# Designing a minibinder for the sheet face of a DUF4440 protein

The site on this DUF4440 domain-containing protein from Burkholderiaceae posed a problem of mixed chemistry. Its strands displayed a broad patch of nonpolar side chains, bordered by lysines and by loops with exposed backbone groups. A binder had to cover the greasy middle while leaving the polar rim with partners or access to water.

Target sequence: MLKNASRHFSRAALFSALALSTASAFAGSSQADFRPRLDKIETSWKAQDADAVASVYSKDAIVTGQDSPDAAKGRAAVSAKVKELMAGARSTKISIYDTQVLSDRSALTWVTWDVEPKDSQEKPFSTKSLFVWKKVGNEWLIVADMYALGPMSAK

Starting minibinder, 67 residues: MKDVYEIDVSDFDERTAGQFAFYLRQIFLDDDDDDDDDDDYLEDVVFFYDPDDGRPKLRFEIEEEDD

Modelled complex:
């Protein structure tokens, strides 16, 4: 009697459900110290408020970059630099690529800035920064920012 | 005790990384400190090419003072 060939086993169309990378699995504790400050940069940039962006930098912070022969030094200079950049950039999103804690009050973060231009004919583009942070009182402030064009390299 | 951190900066060119190290030392040496609470003693920041892999690096040296 055999007719019950029930099978069964048809074929396995494969789709790996591979994308298990949940966002919560990426949240490192050290990143949590800096995210609120980076959120303030993003929100303030969208509001086009250069002074508010610069308030995340320390009063004597420096910003250096490959397309500028001179560093911007001090919060007022940082604000002026940010205002110049805002003239072409509607908004930015900042992703932390990596973090290195140096002490209880100092750390490094490597970040990518994804920039949305104001001109609709320009493509979105990325820049990257290495930030040095220092905790002053209860706030983490950027004391140095080294930037370059393009995103951080792939890991 | 002295802590040393070496980080890869191959995403940046040599001039930019060199300027960064130079100005960062100025910030820490010229700190006009307020309350002494700044226990983070950056002793040095140096740009160099690592002889083991040929890649550009920054070295940070952090020292805590006993005195």
């Amino acid at each position: 009697m055999l007719k019950n060939a029930s099978r069964h086993f048809s074929r396995a169309a494969l789709f790996s459900a591979l994308a298990l990378s949940t966002a919560s699995a990426f949240a490192g504790s050290s990143q949590a110290d800096f995210r609120p400050r980076l959120d303030k940069i993003e929100t303030s940039w969208k509001a086009q408020d250069a002074d508010a962006v610069a308030s995340v930098y320390s009063k004597d912070a420096i910003v250096t970059g490959q397309d500028s022969p001179d560093a911007a030094k001090g919060r007022a200079a940082v604000s002026a630099k940010v205002k110049e950049l805002m003239a072409g950039a509607r908004s930015t999103k900042i992703s932390i690529y990596d973090t290195q804690v140096l002490s209880d009050r100092s750390a490094l973060t490597w970040v990518t800035w994804d920039v949305e231009p104001k001109d609709s004919q320009e493509k979105p583009f990325s820049t990257k920064s290495l930030f040095v942070w220092k905790k002053v009182g209860n706030e983490w402030l950027i004391v140095a920012d080294m930037y370059a064009l393009g995103p951080m390299s792939a890991k | 005790m002295k802590d040393v951190y070496e980080i890869d900066v191959s995403d940046f060119d040599e001039r930019t990384a060199g300027q960064f190290a130079f100005y960062l030392r100025q910030i820490f040496l010229d700190d006009d400190d307020d309350d002494d609470d700044d226990d983070d003693y950056l002793e040095d920041v140096v740009f160099f090419y690592d002889p083991d892999d040929g890649r550009p690096k920054l070295r940070f040296e952090i020292e805590e003072e006993d005195d």

All structures and binding outcomes here were computed, and none was measured.

The starting binder laid its helix across the sheet, with Phe20 near the middle of the site and Phe12 reaching in from the preceding loop. Its strands covered target Leu102, Leu108 and Trp110. Each round made several substitutions in the template, meaning the best design up to that point.

## The loop beside target Lys128

Round 1 made D11N/A17M/D40E/L58F, and of the two designs, the template was predicted to be the better binder by far. Binder Asn11 still touched target Lys128 but lacked the aspartate's salt bridge to it and hydrogen bonds to Ser153. The enlarged Met17 and Phe58 found no stable contact, and the binder shifted, drawing Phe12 off target Leu130. Added bulk may have disturbed its seating.

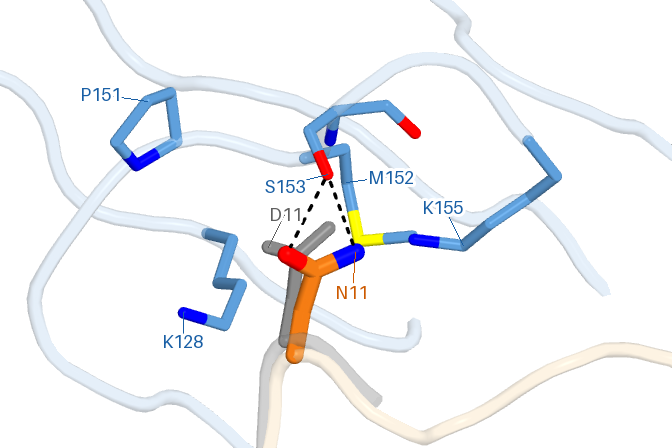
D11N is shown with the old side chain in gray, overlaid on the new pose, the new one in orange, and target residues including Lys128 and Ser153 in blue. Throughout, dashed lines are the polar contacts of just the one model drawn; a bond that most other predictions lack is treated as absent in the text.

In round 2, predicted binding by the D11Q/R15K/E61V variant resembled that of the template. Binder Gln11 traded the salt bridge for a backbone hydrogen bond with target Lys128 and kept the bonds to Ser153. Lys15 lost the arginine's bonds to the backbone of target Gln66 and Ser68, while position 61 remained outside the interface. A charge at position 11 therefore appeared dispensable.

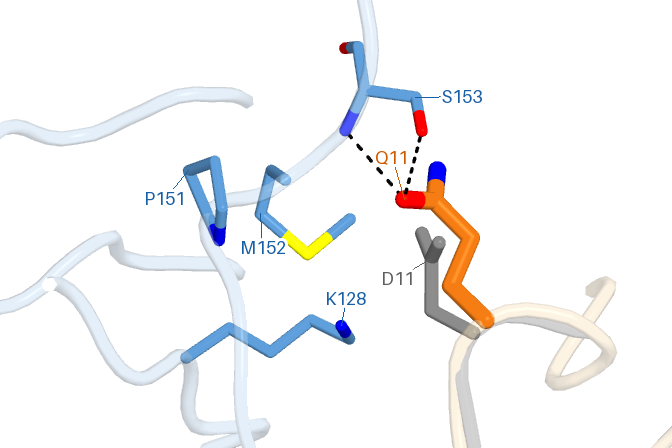
D11Q is shown beside target Lys128, Met152 and Ser153.

When D11E/L24K/D39K was introduced in round 3, modelled binding weakened. Binder Glu11 preserved the salt bridge to target Lys128, and Lys39 made no lasting contact. At binder position 24, leucine on target Val132 gave way to lysine against Ala144. The cost of placing a charge on nonpolar surface was a plausible cause, though it was not tested alone.

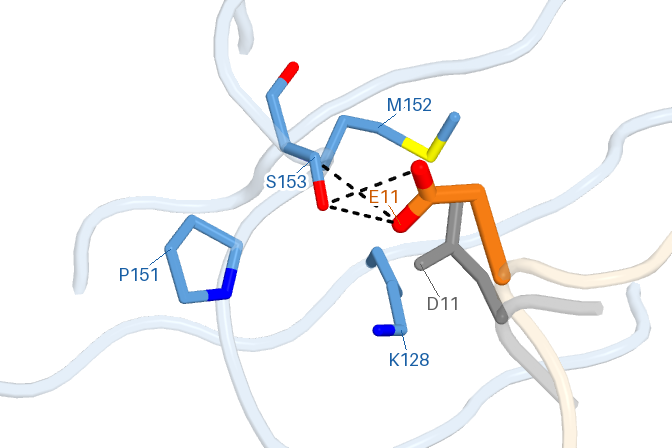
D11E is shown with target Lys128, Pro151, Met152 and Ser153.

## The helix and its flanking loops

Round 4 tried D13Q/D31F, which seemed to hurt predicted binding. Binder Gln13 settled against target Gln66, but Phe31 gave up the aspartate's salt bridge to target Lys134 and found nothing to cover. Binder Thr16 also lost its hydrogen bond to the Gln66 backbone. The new packing apparently did not repay these losses.

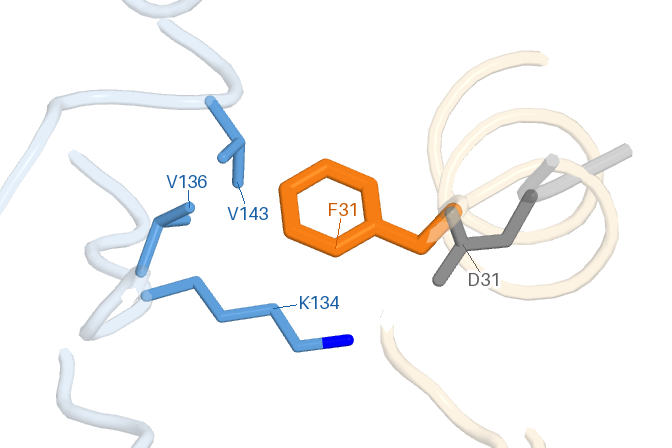
D31F is shown near target Lys134, Val136 and Val143.

In round 5, Y5F/R15L/L24F/D31A was computed to be a strongly affinity-reducing change. The variant could not be placed reliably, so its contacts were unknown. The substitutions removed the groups that had bonded to target Gln66, Ser68 and Lys134 and enlarged the side chain over Val132, leaving several possible causes.

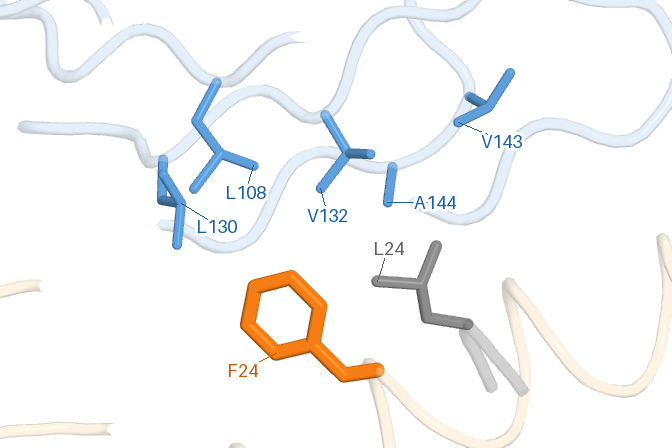
L24F is shown with target Leu130, Val132 and Ala144.

Round 6 set D11W/I27F/D38T/D40E against the template, and neither emerged as the better predicted binder. In a shifted pose, binder Trp11 lost the salt bridge but spread onto target Tyr97, Trp110 and Lys155. Phe27 reached target Lys73, Thr38 only grazed the surface, and Glu40 bonded to target Ser103, Arg105 and Ser106. Contacts lost by binder Tyr5, Phe12 and Thr16 may have offset these gains.

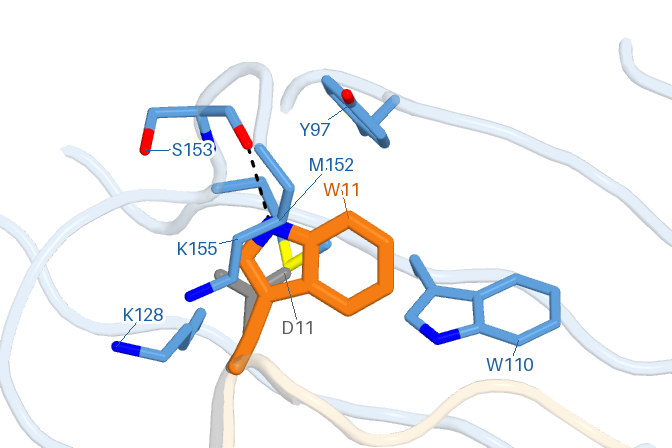
D11W is shown among target Tyr97, Trp110, Lys128 and Lys155, with the old binder overlaid on the new pose.

In round 7, computed binding by the A17G/Q19A/D40N/L58Y variant trailed far behind that of the template. No dependable arrangement of the complex emerged. Alanine could not reproduce the side-chain hydrogen bond from binder Gln19 to the backbone of target Pro69. Binder Ala17 and Leu58 had only brushed the target, so helix-loosening glycine and bulky tyrosine may have acted through the binder's own fold.

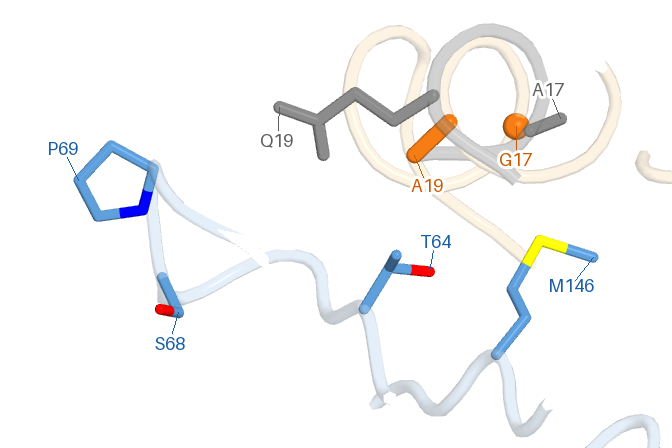
Q19A and A17G are overlaid on the earlier pose, near target Thr64, Pro69 and Met146.

With T16I/F20L introduced in round 8, predicted binding stayed about the same. Binder Ile16 lost the threonine's hydrogen bond to target Gln66 but added packing against Pro69. Leu20 retained only target Met146 from the phenylalanine's wide footprint. New contacts, including binder Ala17 on Met146 and Ile27 on target Val143, may have compensated.

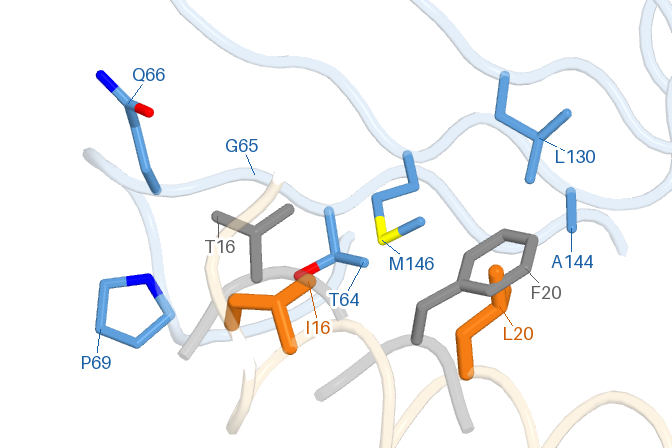
T16I and F20L are shown with target Thr64, Pro69, Leu130 and Met146.

Round 9 brought D8T/F12R, which appeared to harm binding in the prediction. Binder Thr8 was peripheral, as the aspartate had been. Phe12 had lain across target Lys128 to Leu130 and Met146 to Ala148, whereas Arg12 touched only Ser153, and the binder moved. A flexible, charged side chain was probably a poor replacement for a ring on this largely nonpolar patch.

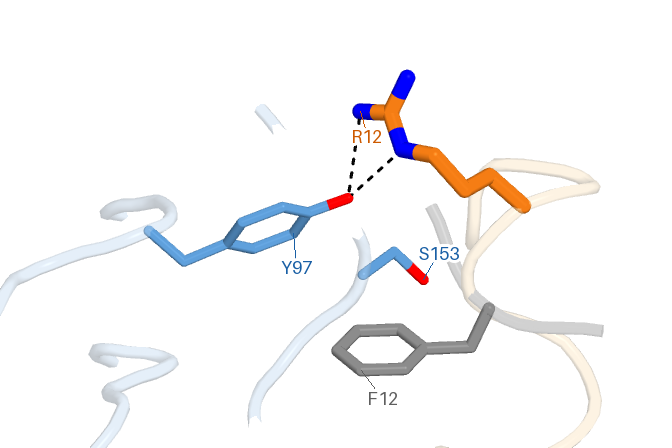
F12R is shown with target Tyr97 and Ser153, with the old binder overlaid on the new pose.

## The sheet around target Trp110 and Val132

In round 10, I7A/Y41G was predicted to be an affinity-enhancing change, and the variant replaced the starting design as the template. Binder Ala7 kept contact with target Trp110 but released Leu108, while binder Tyr5 gained both. Position 41 had no persistent contact before or after. The smaller residue may have made room for Tyr5, or glycine may have relaxed its loop.

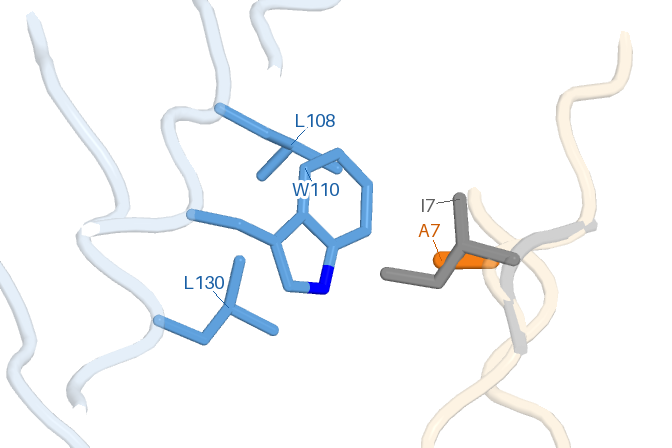
I7A is shown against target Leu108, Trp110 and Leu130.

Round 11 compared A7V/F12W/I27Y/D39S with the new template, and the template was the better modelled binder. Binder Trp12 covered most of the phenylalanine's patch and hydrogen-bonded to the backbone of target Met146. Val7 stayed on target Trp110, but Tyr5 lost its recent gains, and Ser39 made no stable contact. Tyr27 left target Ile62 for Asp60, which binder Asp31 also approached. Lost packing and charge repulsion may have outweighed the new bond.

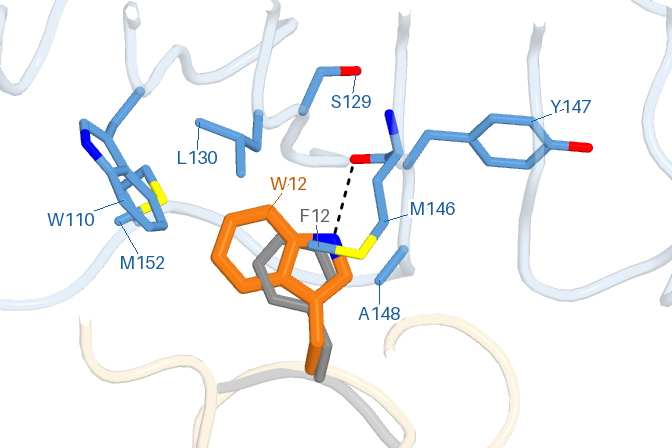
F12W is shown with target Trp110, Leu130 and Met146, with the old binder overlaid on the new pose.

In round 12, predicted binding by the L24F/L42F variant fell short of the template's. Both rings kept the leucines' partners, target Val132 and Ala144 for Phe24 and Leu102 and Ser106 for Phe42, which also reached Val132. However, binder Tyr5, Phe12 and Phe20 came away from target Trp110, Leu130 and Thr64, respectively. Crowding around Val132 may have disturbed the wider fit.

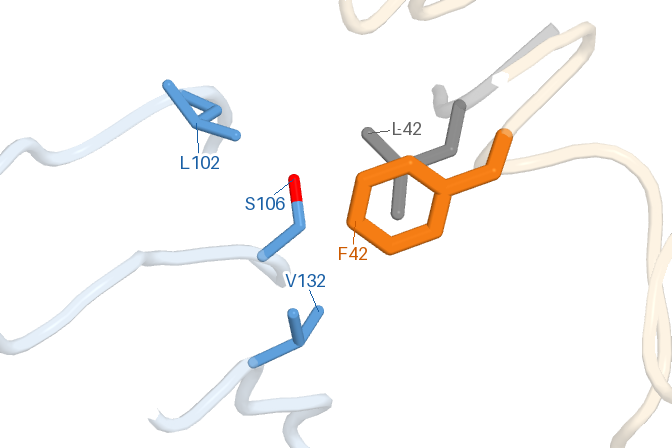
L42F is shown beside target Leu102, Ser106 and Val132.

Introducing Y5H/F12V in round 13 weakened computed binding. Binder His5 bonded to the backbone of target Leu102 but gave up the tyrosine's packing on Gln100, Leu108 and Trp110. Val12 touched target Trp110, Met146 and Ala148 without spanning Lys128 to Leu130. Both side chains covered less of the sheet, which could account for the result.

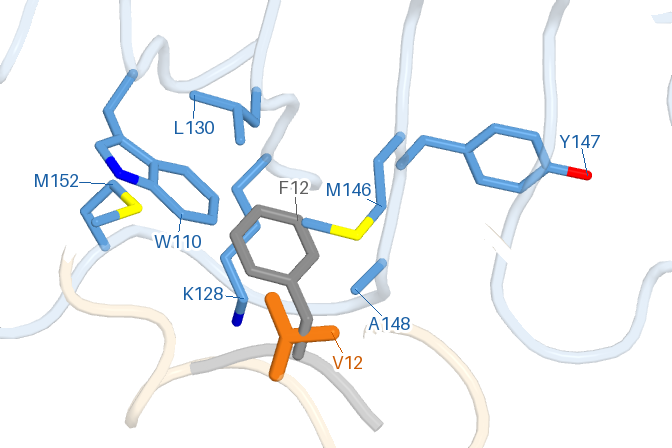
F12V is shown with target Trp110, Leu130, Met146 and Ala148.

## The helix along target Ile62 and Thr64

Round 14 made T16D/Q19R/Y23L/I62V, which seemed to help predicted binding, and all four were carried forward. Binder Arg19 hydrogen-bonded to target Thr64 and the backbone of Gly65 and Ser68, a region the template's glutamine had only skimmed. Leu23 kept target Ile62 and exchanged Ala71 for Thr64, while Asp16 largely withdrew. The binder's own Val62 stayed on target Leu102. Arginine's reach and donor groups suit exposed carbonyls, but its share of the gain was not isolated.

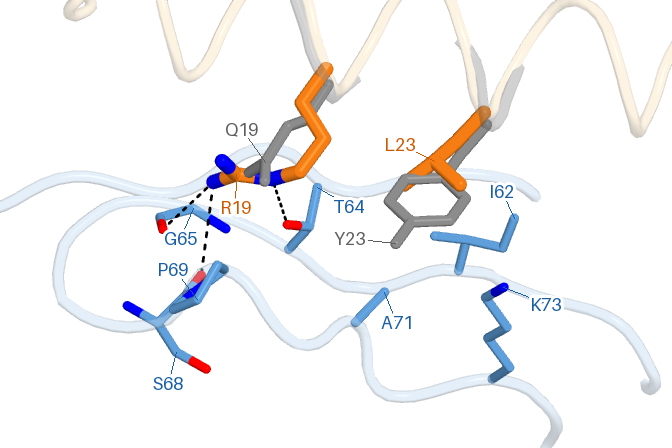
Y23L and Q19R are shown along target Ile62, Thr64, Gly65 and Ser68.

In round 15, I27L/F60W was modelled as a sharply affinity-reducing change. Binder Leu27 kept target Ile62 and added Val143, and Trp60 retained the phenylalanine's partners, target Leu102 and Leu108. These local contacts did not explain the drop. Farther away, binder Ala17 left target Met146, and binder Asp40 lost its hold on Ser103 and Arg105.

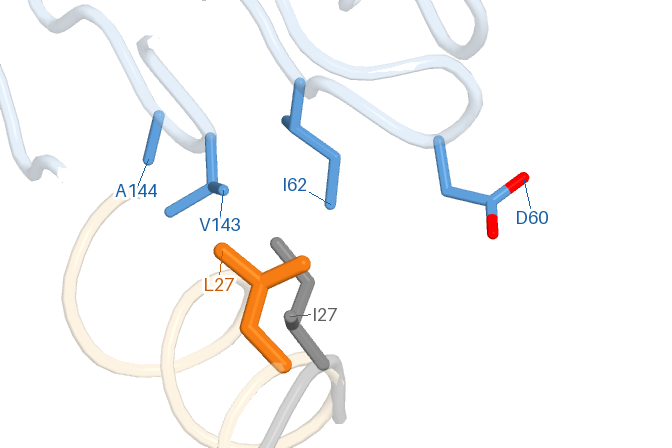
I27L is shown near target Asp60, Ile62 and Val143.

## The polar rim around target Lys134

Between the template and the D11Q/D31E variant of round 16, the prediction favored neither. Binder Gln11 stayed with target Met152 and Ser153 but released Lys128. Glu31 formed a salt bridge to target Lys134 that the shorter aspartate no longer made in this template. The gain and loss may have cancelled.

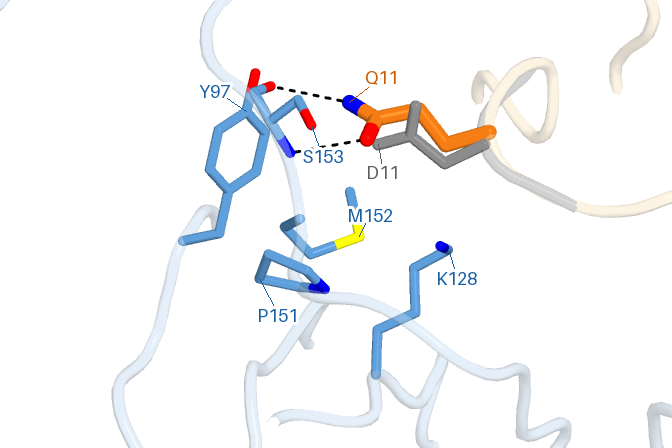
D11Q is shown with target Tyr97, Lys128, Met152 and Ser153.

In round 17, expected binding by the A17K/D40N variant lagged far behind the template's, and no trustworthy pose was obtained. Binder Ala17 had rested on target Met146, an unlikely home for a long, charged side chain. Asp40 had formed a salt bridge with target Lys134, which neutral asparagine could not supply. Either substitution might have been responsible.

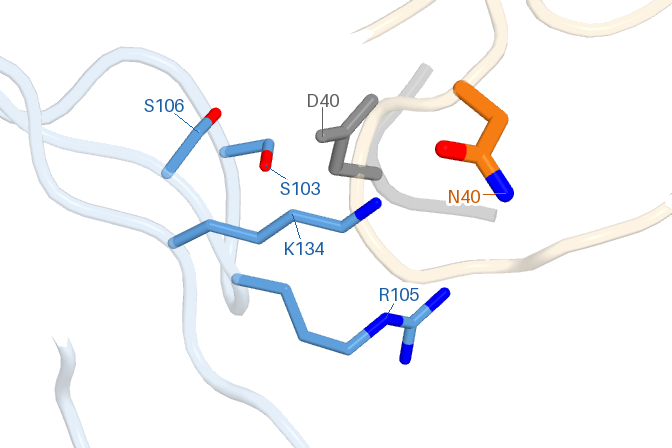
D40N is overlaid on the earlier pose, beside target Ser103, Arg105, Ser106 and Lys134.

When E6D/D40S/L42I was introduced in round 18, predicted binding improved, and the variant became the template. Binder Ser40 gave up the salt bridge but still lay against target Lys134, and its backbone hydrogen bond moved from target Ser103 to Ser106. Binder Asp38 gained a backbone hydrogen bond with Lys134. Ile42 kept the leucine's partners, and Asp6 had none. The loop may have seated better, evidently without needing a charge at position 40.

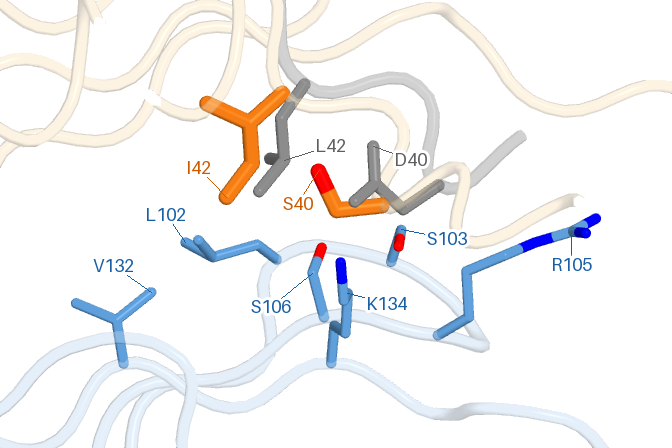
D40S and L42I are shown with target Leu102, Ser106 and Lys134.

Round 19 tried A17V/I27V/D31E, which seemed not to matter for predicted binding and was not kept. Binder Val17 and Val27 preserved the contacts with target Met146 and Ile62, respectively, while Phe20 lost target Leu130. Glu31 again paired with target Lys134, again without a net benefit to the variant.

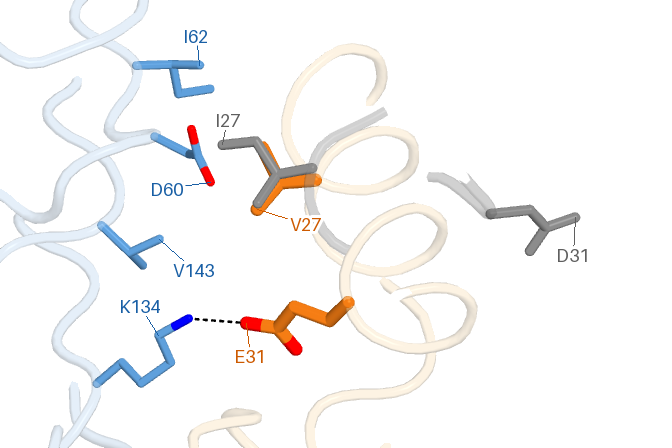
I27V and D31E are shown near target Asp60, Ile62, Lys134 and Val143.

## The interface as a whole

The best design came from round 18 and was predicted to bind far better than the start. It carried I7A/Y41G, T16D/Q19R/Y23L/I62V and E6D/D40S/L42I, and its complex was modelled with confidence.

Final sequence: MKDVYDADVSDFDERDAGRFAFLLRQIFLDDDDDDDDDDSGIEDVVFFYDPDDGRPKLRFEVEEEDD

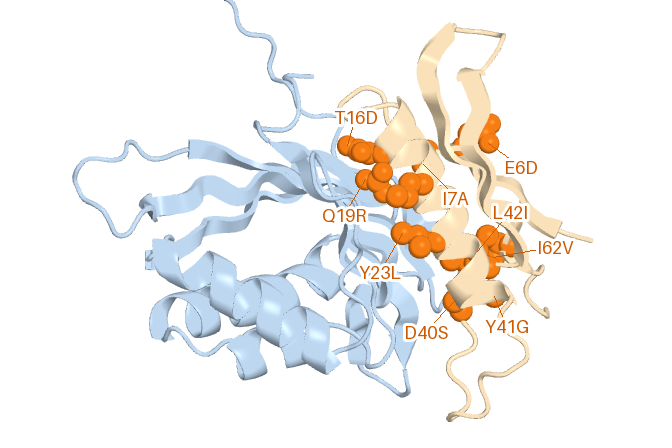
The final complex is shown with the target in pale blue, the binder in pale orange and side chains that differ from the start as orange spheres.

The predictions favored a nonpolar center of closely fitted side chains. Binder Phe12 and Phe20 covered the sheet around target Leu130 and Met146. Variants with arginine, tryptophan or valine at position 12 all fell back, whereas leucine at 20 was tolerated alongside T16I. Aliphatic residues suited binder positions 23, 24 and 27, over target Ile62, Thr64, Val132 and Ala144. On the patch formed by target Leu102, Leu108 and Trp110, the favored set was binder Tyr5, a small Ala7, Ile42, Phe60 and Val62.

At the rim, the predictions favored hydrogen bonds involving backbone groups, as from binder Asp11 to target Lys128 and Ser153, Asp38 to Lys134, and Ser40 to Ser106. Added salt bridges brought no evident gain. Binder Arg19 belonged to a favored set, although in the final model it only rested against target Pro69.

Because substitutions always came in groups, the cautions remained inferences. The predictions disfavored variants with lysine or phenylalanine at binder position 24, glycine, methionine or lysine in place of a small nonpolar residue at 17, asparagine at 40, or larger aromatic side chains at 42, 58 and 60.